Engineer: The target is a ribbon-helix-helix domain-containing protein from Bartonella: MHENNPIDWKKAVPRKISVRIGGHTTSVSLEQPFLDILKAIARKKGQSLAFIITDFDSKRPQKASLSASLRVYALQYVLTQRL

The starting minibinder has 66 residues: SIIQQIQLLLALAPQTAKEIMEAMAEAAKSGDEEEIEEFKEMLEILKEALEKLEELLEKYEGEEEQ

This is the structural model for those sequences.
């Protein structure tokens, strides 16, 4: 018999973050689970979170929002992980 | 917990898919075939990630049913 562990829905609320690189400020809204994955990517690459986001922003499809694109990027990382 | 993290990611996927599909519909109006293919690839990545997340969720929940 195990207890039901309900989802912590506060972590599903988007958090606005602002990152600055090269005199430019990029703002994005992401939920904590995606932010945690992006931080893991930054650690693996030896780069800051700000660099990861700004570099990705320069390469993404023009019509998708930065936030939606970053969520997909984070999930692509999950596909490559052994869990 | 890992189960809660997986559940949160699964719960957030529909909004992400909706945003990509809306962007793809706008690209289709402009006839930009390269953008359309990029959005299709993003949707495929999302689909594959969700399938893996569901698989992992079943694995971890199955381990707790003893």
């Amino acid at each position: 018999m195990h207890e039901n562990n309900p989802i912590d829905w506060k972590k599903a609320v988007p958090r606005k973050i602002s990152v600055r690189i090269g005199g430019h400020t990029t703002s994005v809204s992401l939920e904590q689970p995606f932010l945690d994955i992006l931080k893991a990517i930054a650690r693996k690459k030896g780069q800051s979170l700000a660099f990861i986001i700004t570099d990705f922003d320069s390469k993404r499809p023009q019509k998708a929002s930065l936030s939606a694109s970053l969520r997909v990027y984070a999930l692509q990382y999950v596909l490559t992980q052994r869990l | 917990s890992i189960i809660q993290q997986i559940q949160l990611l699964l719960a957030l996927a529909p909004q992400t898919a909706k945003e990509i599909m809306e962007a793809m519909a706008e690209a289709a109006k402009s006839g930009d075939e390269e953008e359309i293919e990029e959005f299709k690839e993003m949707l495929e990545i999302l689909k594959e990630a969700l399938e893996k997340l569901e698989e992992l969720l079943e694995k971890y929940e199955g381990e707790e049913e003893q």

How does it sit?

Analyst: Every structure and binding change here is a computed prediction, not a measurement. On the binder's first helix, Leu8, Leu9 and Leu12 gather around target Pro33, the latter two also meeting Phe34, while binder Glu19 forms a salt bridge with target Arg71. The second helix lays Met42, Ile45 and Ala49 along the target's Val72, Leu75 and Leu79.

Engineer: In the first trial, does p.Phe39Trp + p.Ile45Tyr + p.Leu56Thr improve binding, or is it a liability?

Analyst: Neither; it's predicted to be neutral, so the start remains the baseline. Trp39 spreads beyond target Ala64 to Gln62, Ser65 and Ala68, but Tyr45 loses target Val72 and Thr56 loses target Leu83. These gains and losses may cancel.

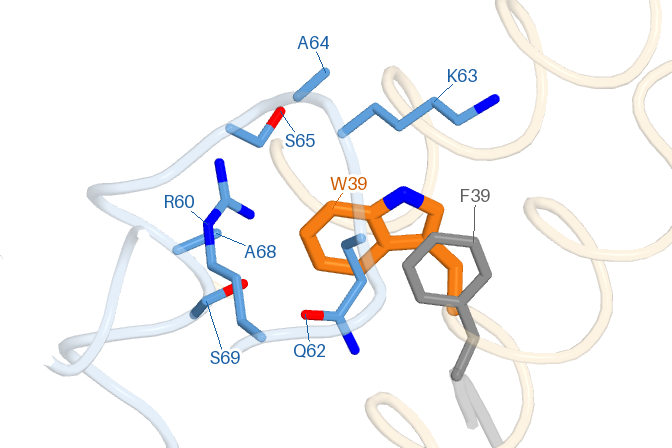
The change p.Phe39Trp near target Gln62, Ala64, Ser65 and Ala68, with the old side chain gray, the new one orange and target residues blue. In every panel, a dashed line is a polar contact in that particular model; the text counts only contacts that most of the models share.

Engineer: Can p.Ala23Glu + p.Phe39Thr + p.Gly62Ala out-bind the baseline?

Analyst: Yes, by a large predicted margin, and it becomes the baseline. Where Ala23 has no steady partner, Glu23 hydrogen-bonds to the backbone and side chain of target Ser65. Thr39 only grazes target Ala64, and binder position 62 stays off the interface. Binder Glu38 also gains a salt bridge to target Arg60. Polar bonds to this loop plausibly help, though no change is isolated.

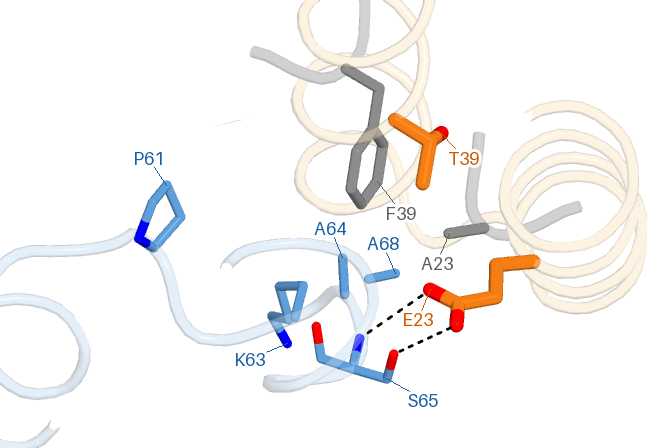
The changes p.Ala23Glu + p.Phe39Thr near target Lys63, Ala64 and Ser65.

Engineer: Does p.Glu34Lys + p.Glu38Tyr + p.Met42Gln raise, lower or preserve binding?

Analyst: It preserves predicted binding, and the baseline stays. Lys34 loses target Lys63, and Tyr38 gives up the salt bridge to target Arg60 along with backbone hydrogen bonds. Both Tyr38 and Gln42 bond to target Ser69, which may compensate.

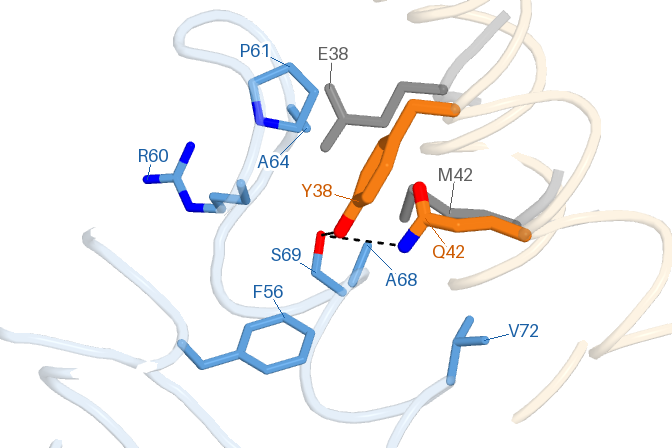
The changes p.Glu38Tyr + p.Met42Gln near target Arg60, Ser69 and Val72.

Engineer: If we swap in p.Glu34Lys + p.Met42Gln + p.Glu55Ile, does the binder hold on any differently?

Analyst: Yes, its predicted hold is far weaker. Of methionine's target partners, Ala64, Ala68, Ser69 and Val72, Gln42 keeps only Val72. Lys34 loses target Lys63, binder Glu38 loses its salt bridge, and position 55 has no steady contact either way. The losses resemble the previous trial's, perhaps now without compensating bonds to target Ser69.

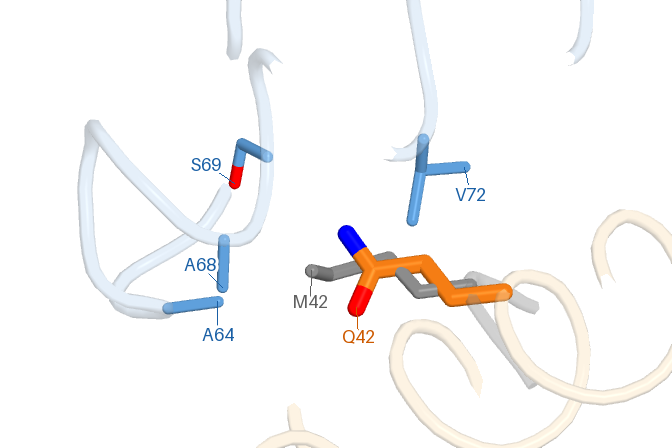
The change p.Met42Gln near target Ala64, Ala68, Ser69 and Val72.

Engineer: Up, down or flat: how does p.Gln7Lys + p.Glu19Gln + p.Leu56Met affect binding?

Analyst: Up, in the prediction, making this the baseline. Gln19 trades the salt bridge for hydrogen bonds to target Ser65 and Arg71; an amide can both donate and accept. Met56 reaches target Leu83, which leucine no longer holds, and Lys7 stays against target Ile7. Either new set of contacts could contribute.

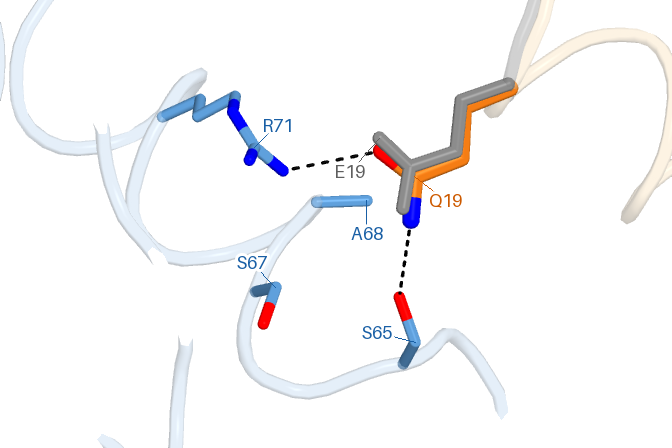
The change p.Glu19Gln near target Ser65, Ala68 and Arg71.

Engineer: True or false: p.Glu35Thr + p.Glu38Tyr would cost some binding.

Analyst: False; it gains predicted binding, and both changes join the baseline. Thr35 keeps the contact with target Lys63. Tyr38 exchanges glutamate's backbone bonds for a hydrogen bond to target Ser69 while lying against Arg60, Pro61 and Ala64. A ring with a polar tip seems to suit this junction of loop and helix, though Thr35 may share the credit.

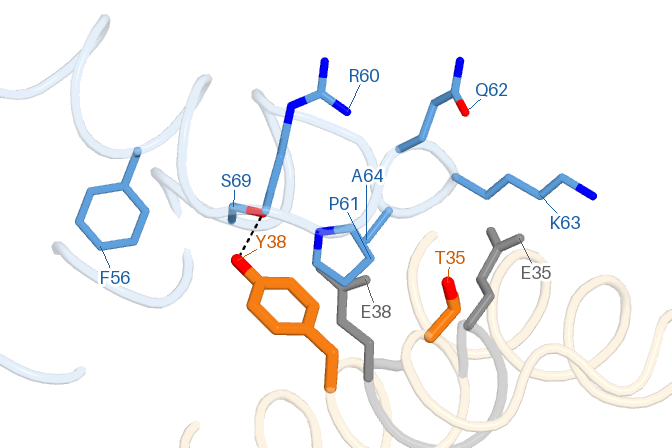
The changes p.Glu35Thr + p.Glu38Tyr near target Arg60, Pro61, Lys63 and Ser69.

Engineer: Is p.Leu10Ile + p.Glu34Lys + p.Met42Gln an improvement or a liability?

Analyst: Neither; it's modelled as neutral and isn't kept. Binder position 10 stays off the interface, and Lys34 draws back from target Pro61. Gln42 loses target Ala68 but keeps Val72 and bonds to Ser69, possibly an even exchange.

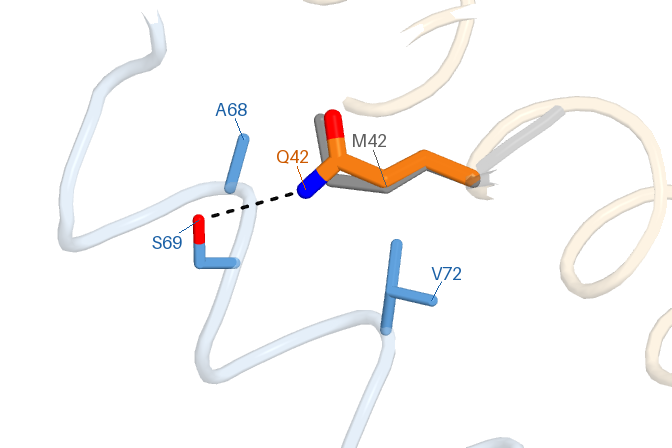
The change p.Met42Gln near target Ala68, Ser69 and Val72.

Engineer: Can p.Leu8Gly + p.Lys52Tyr + p.Lys59His bind better than the baseline?

Analyst: No, it's predicted to fall far short. Gly8 has no side chain to replace leucine's packing against target Ile7, Lys11 and Pro33. Tyr52 loses the backbone bond to target Gln81, and His59 lets go of target Leu83. Both helices lose contacts, so the blame can't be assigned to one change.

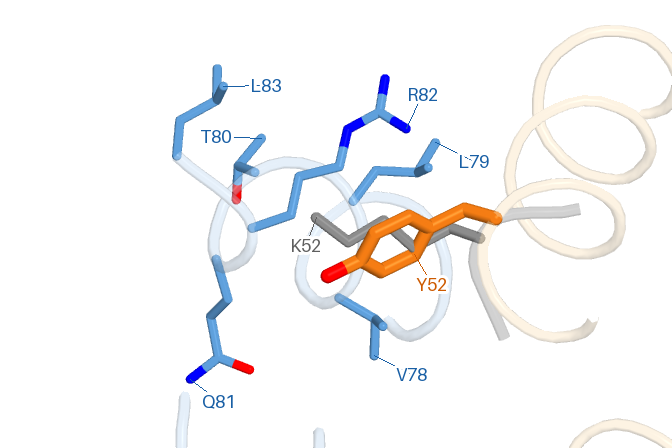
The change p.Lys52Tyr near target Val78, Leu79, Gln81 and Arg82.

Engineer: Tell me whether p.Gln4Tyr + p.Leu12Ala + p.Leu53Phe raises, lowers or preserves binding.

Analyst: It lowers predicted binding sharply. Shortening binder Leu12 loses the target's Ala12 and Pro33, plausibly leaving a hydrophobic patch poorly covered. Tyr4 shifts from target Asn5 and Pro6 to Ile7 and Asp8, while Phe53 adds target Leu75. Either ring could also be a poor fit despite its new contacts.

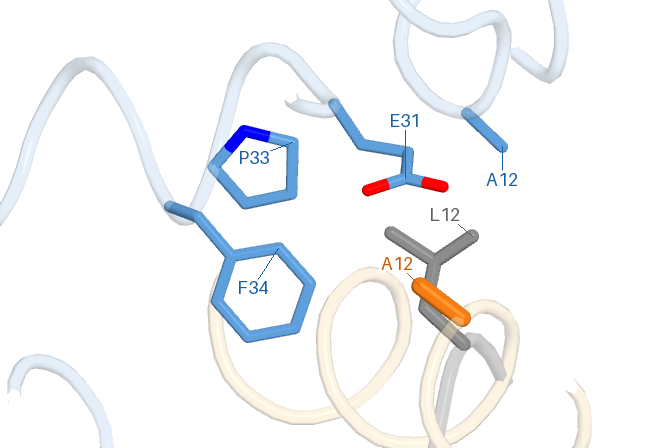
The change p.Leu12Ala near target Ala12, Glu31, Pro33 and Phe34.

Engineer: With p.Leu10Ile + p.Glu63Ile, does the binder hold on any differently?

Analyst: Not really; the computed hold is about the same, and the baseline stands. Neither position has a steady target partner before or after. Binder Lys59 loses its backbone bond to target Leu83 at no evident cost.

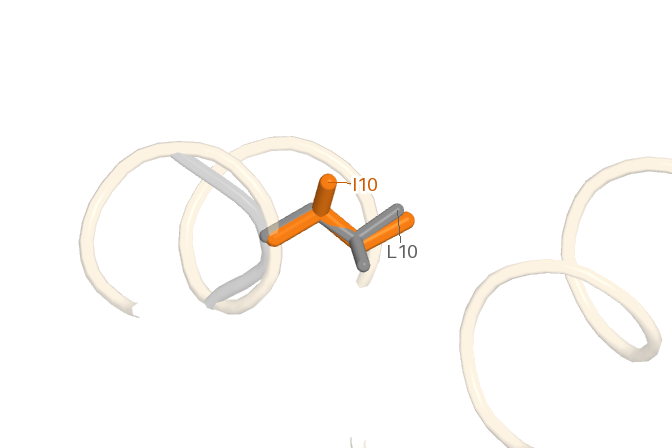
The change p.Leu10Ile, with no target residue near enough to draw.

Engineer: Is binding up, down or flat with p.Ile3Glu + p.Glu34Ile + p.Leu53Ile?

Analyst: Down, as predicted. Glu3 mostly loses target Asn5, and binder Ser1 and Lys7 lose hydrogen bonds to the same loop. Ile34 and Ile53 keep their respective target partners, Pro61 and Val78. Loosening at the target's N-terminal loop is one possible cause.

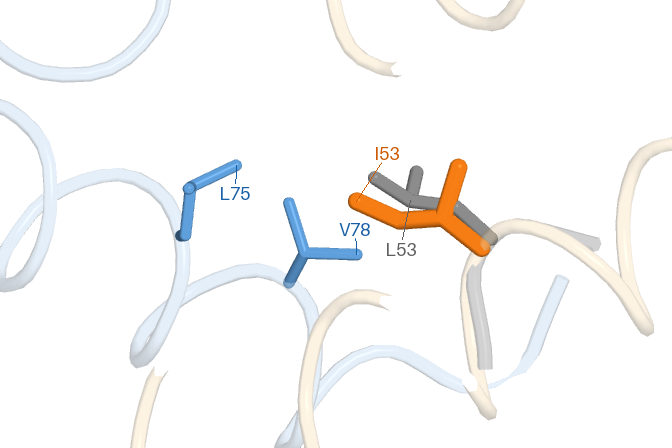
The change p.Leu53Ile near target Leu75 and Val78.

Engineer: True or false: p.Glu34Tyr + p.Tyr38Phe + p.Ile45Val would weaken binding.

Analyst: True, predicted binding drops. Without the hydroxyl, Phe38 cannot hydrogen-bond to target Ser69. Tyr34 still meets target Pro61, and Val45 still meets target Val72 and Gln76, so the missing bond is the clearest suspect, though it isn't isolated.

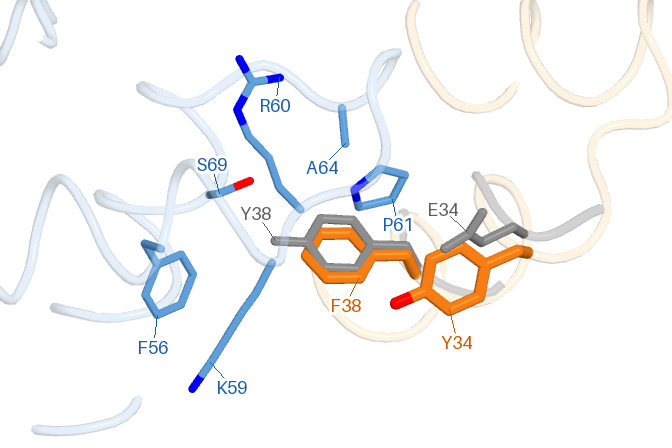
The changes p.Glu34Tyr + p.Tyr38Phe near target Arg60, Pro61 and Ser69.

Engineer: Does p.Gln4Gly + p.Ile20Val help binding or hurt it?

Analyst: Neither; the prediction is neutral, leaving the baseline in place. Gly4 gives up the backbone bond to target Pro6 and most contact with Asn5, suggesting these are dispensable. Binder position 20 only skims the target with either side chain.

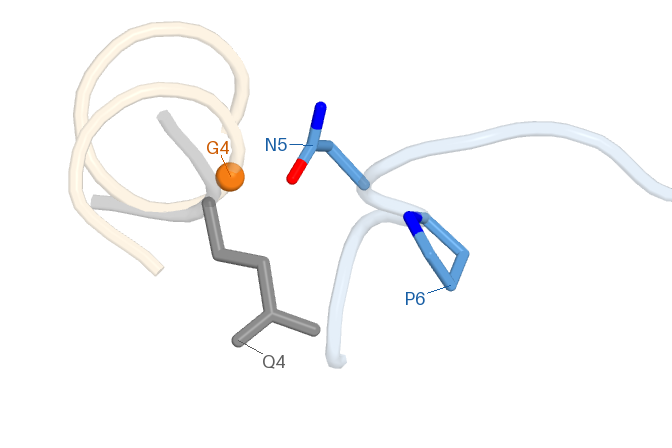
The change p.Gln4Gly near target Asn5 and Pro6.

Engineer: Can p.Gln4Gly + p.Gln5Gly out-bind the baseline?

Analyst: No, it's a predicted tie. Gly4 again loses the bond to target Pro6, and binder Gln5 has no steady contact to lose. Glycine generally destabilizes helices, but seems tolerated this near the binder's end.

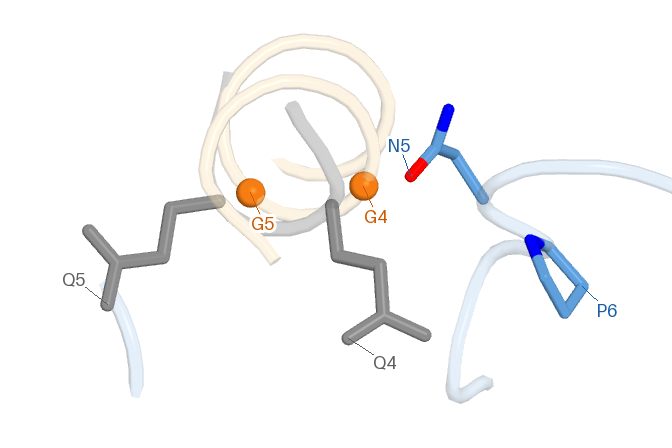
The changes p.Gln4Gly + p.Gln5Gly near target Asn5 and Pro6.

Engineer: Is binding raised, lowered or preserved by p.Met42Gln + p.Glu55Ile?

Analyst: Preserved, by the prediction, so the baseline stays. Gln42 keeps target Val72 but loses Ala68, and Ile55 slips to the edge of target Leu83. Both changes appear in the fourth trial's large loss, alongside p.Glu34Lys on an earlier baseline. Context evidently matters, and binder Tyr38 may cushion them here.

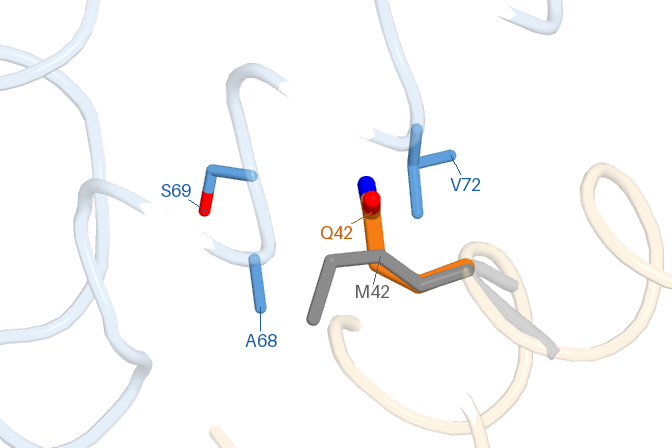
The change p.Met42Gln beside target Ala68, Ser69 and Val72.

Engineer: If we swap in p.Gln4Gly + p.Glu34Lys, does the grip change?

Analyst: Not really; it's modelled much as before, and neither is kept. Gly4 retains only glancing contact with target Asn5 and Pro6, as Lys34 does with target Pro61. Even reversing the charge at binder position 34 appears tolerable.

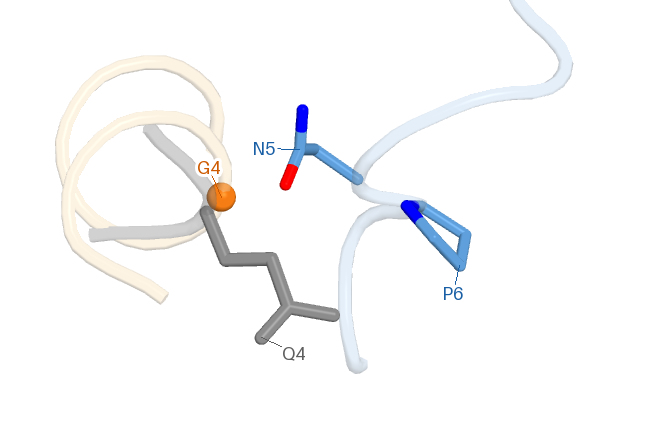
The change p.Gln4Gly beside target Asn5 and Pro6.

Engineer: Up, down or flat for p.Gln4Tyr + p.Lys59Trp?

Analyst: Down, as computed. Tyr4 touches target Pro6 without glutamine's backbone bond, and binder Lys7 loses target Asn4 and Ile7. Trp59 loses both packing and hydrogen bonding to target Leu83. Since glycine is tolerated at binder position 4, the likelier causes are added bulk there or the loss of Lys59.

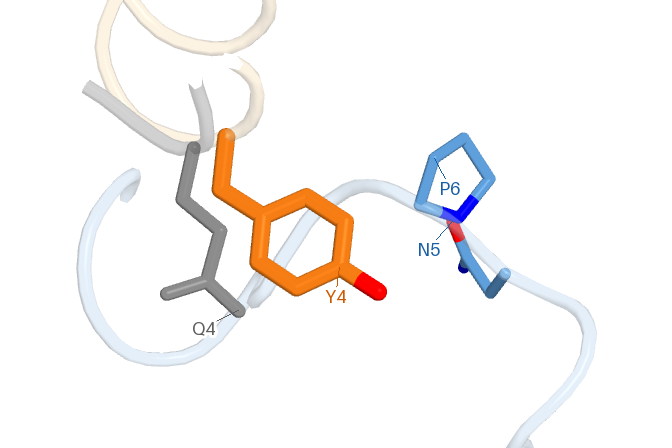
The change p.Gln4Tyr near target Asn5 and Pro6.

Engineer: True or false: p.Glu23Gln + p.Glu34Trp + p.Tyr38Phe would cost some binding.

Analyst: True, the prediction shows a loss. Gln23 keeps the backbone bond to target Ser65 but loses the side-chain one, and Phe38 touches target Ser69 without bonding. Trp34 adds packing against target Arg60. The serine bonds may be what matters, although both Phe38 variants also carry an aromatic at binder position 34.

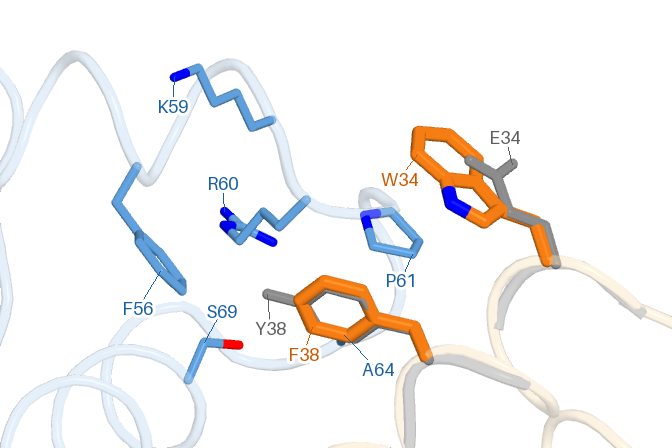
The changes p.Glu34Trp + p.Tyr38Phe near target Arg60, Pro61 and Ser69.

Engineer: Which design comes out best overall?

Analyst: The sixth trial's, predicted to bind far better than the start, with a confidently modelled interface. It carries p.Gln7Lys + p.Glu19Gln + p.Ala23Glu + p.Glu35Thr + p.Glu38Tyr + p.Phe39Thr + p.Leu56Met + p.Gly62Ala.

Its sequence is: SIIQQIKLLLALAPQTAKQIMEEMAEAAKSGDEETIEYTKEMLEILKEALEKLEEMLEKYEAEEEQ

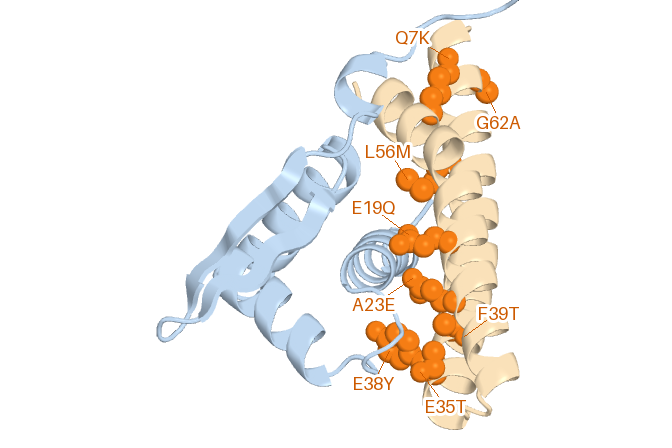
The whole final complex, with the target pale blue, the binder pale orange and side chains that differ from the start as orange spheres.

Engineer: What does this target want from a binder?

Analyst: The changes come in groups, so preferences at single positions are inferences. The predictions favor leucine-sized hydrophobic side chains at binder positions 8, 9 and 12, over the patch around target Pro33 and Phe34. They also favor keeping the binder's nonpolar strip of Ile45, Ala49 and Leu53 along the target helix from Val72 to Leu79.

Around the target's serines, they favor hydrogen-bonding partners: binder Glu23 for Ser65, binder Gln19 for Ser65, Ser67 and nearby Arg71, and binder Tyr38 for Ser69. At the target's tail, they favor long, flexible side chains, with binder Lys52, Met56 and Lys59 all reaching target Leu83.

On the best design, the predictions tolerate glycine at binder positions 4 and 5, isoleucine at 10 and 63, lysine at 34 and glutamine at 42. They disfavor combinations that shrink binder Leu8 or Leu12, remove the Tyr38 hydroxyl, replace Leu53, put rings at 4, 52 or 59, or place a bulky hydrophobic side chain at 34.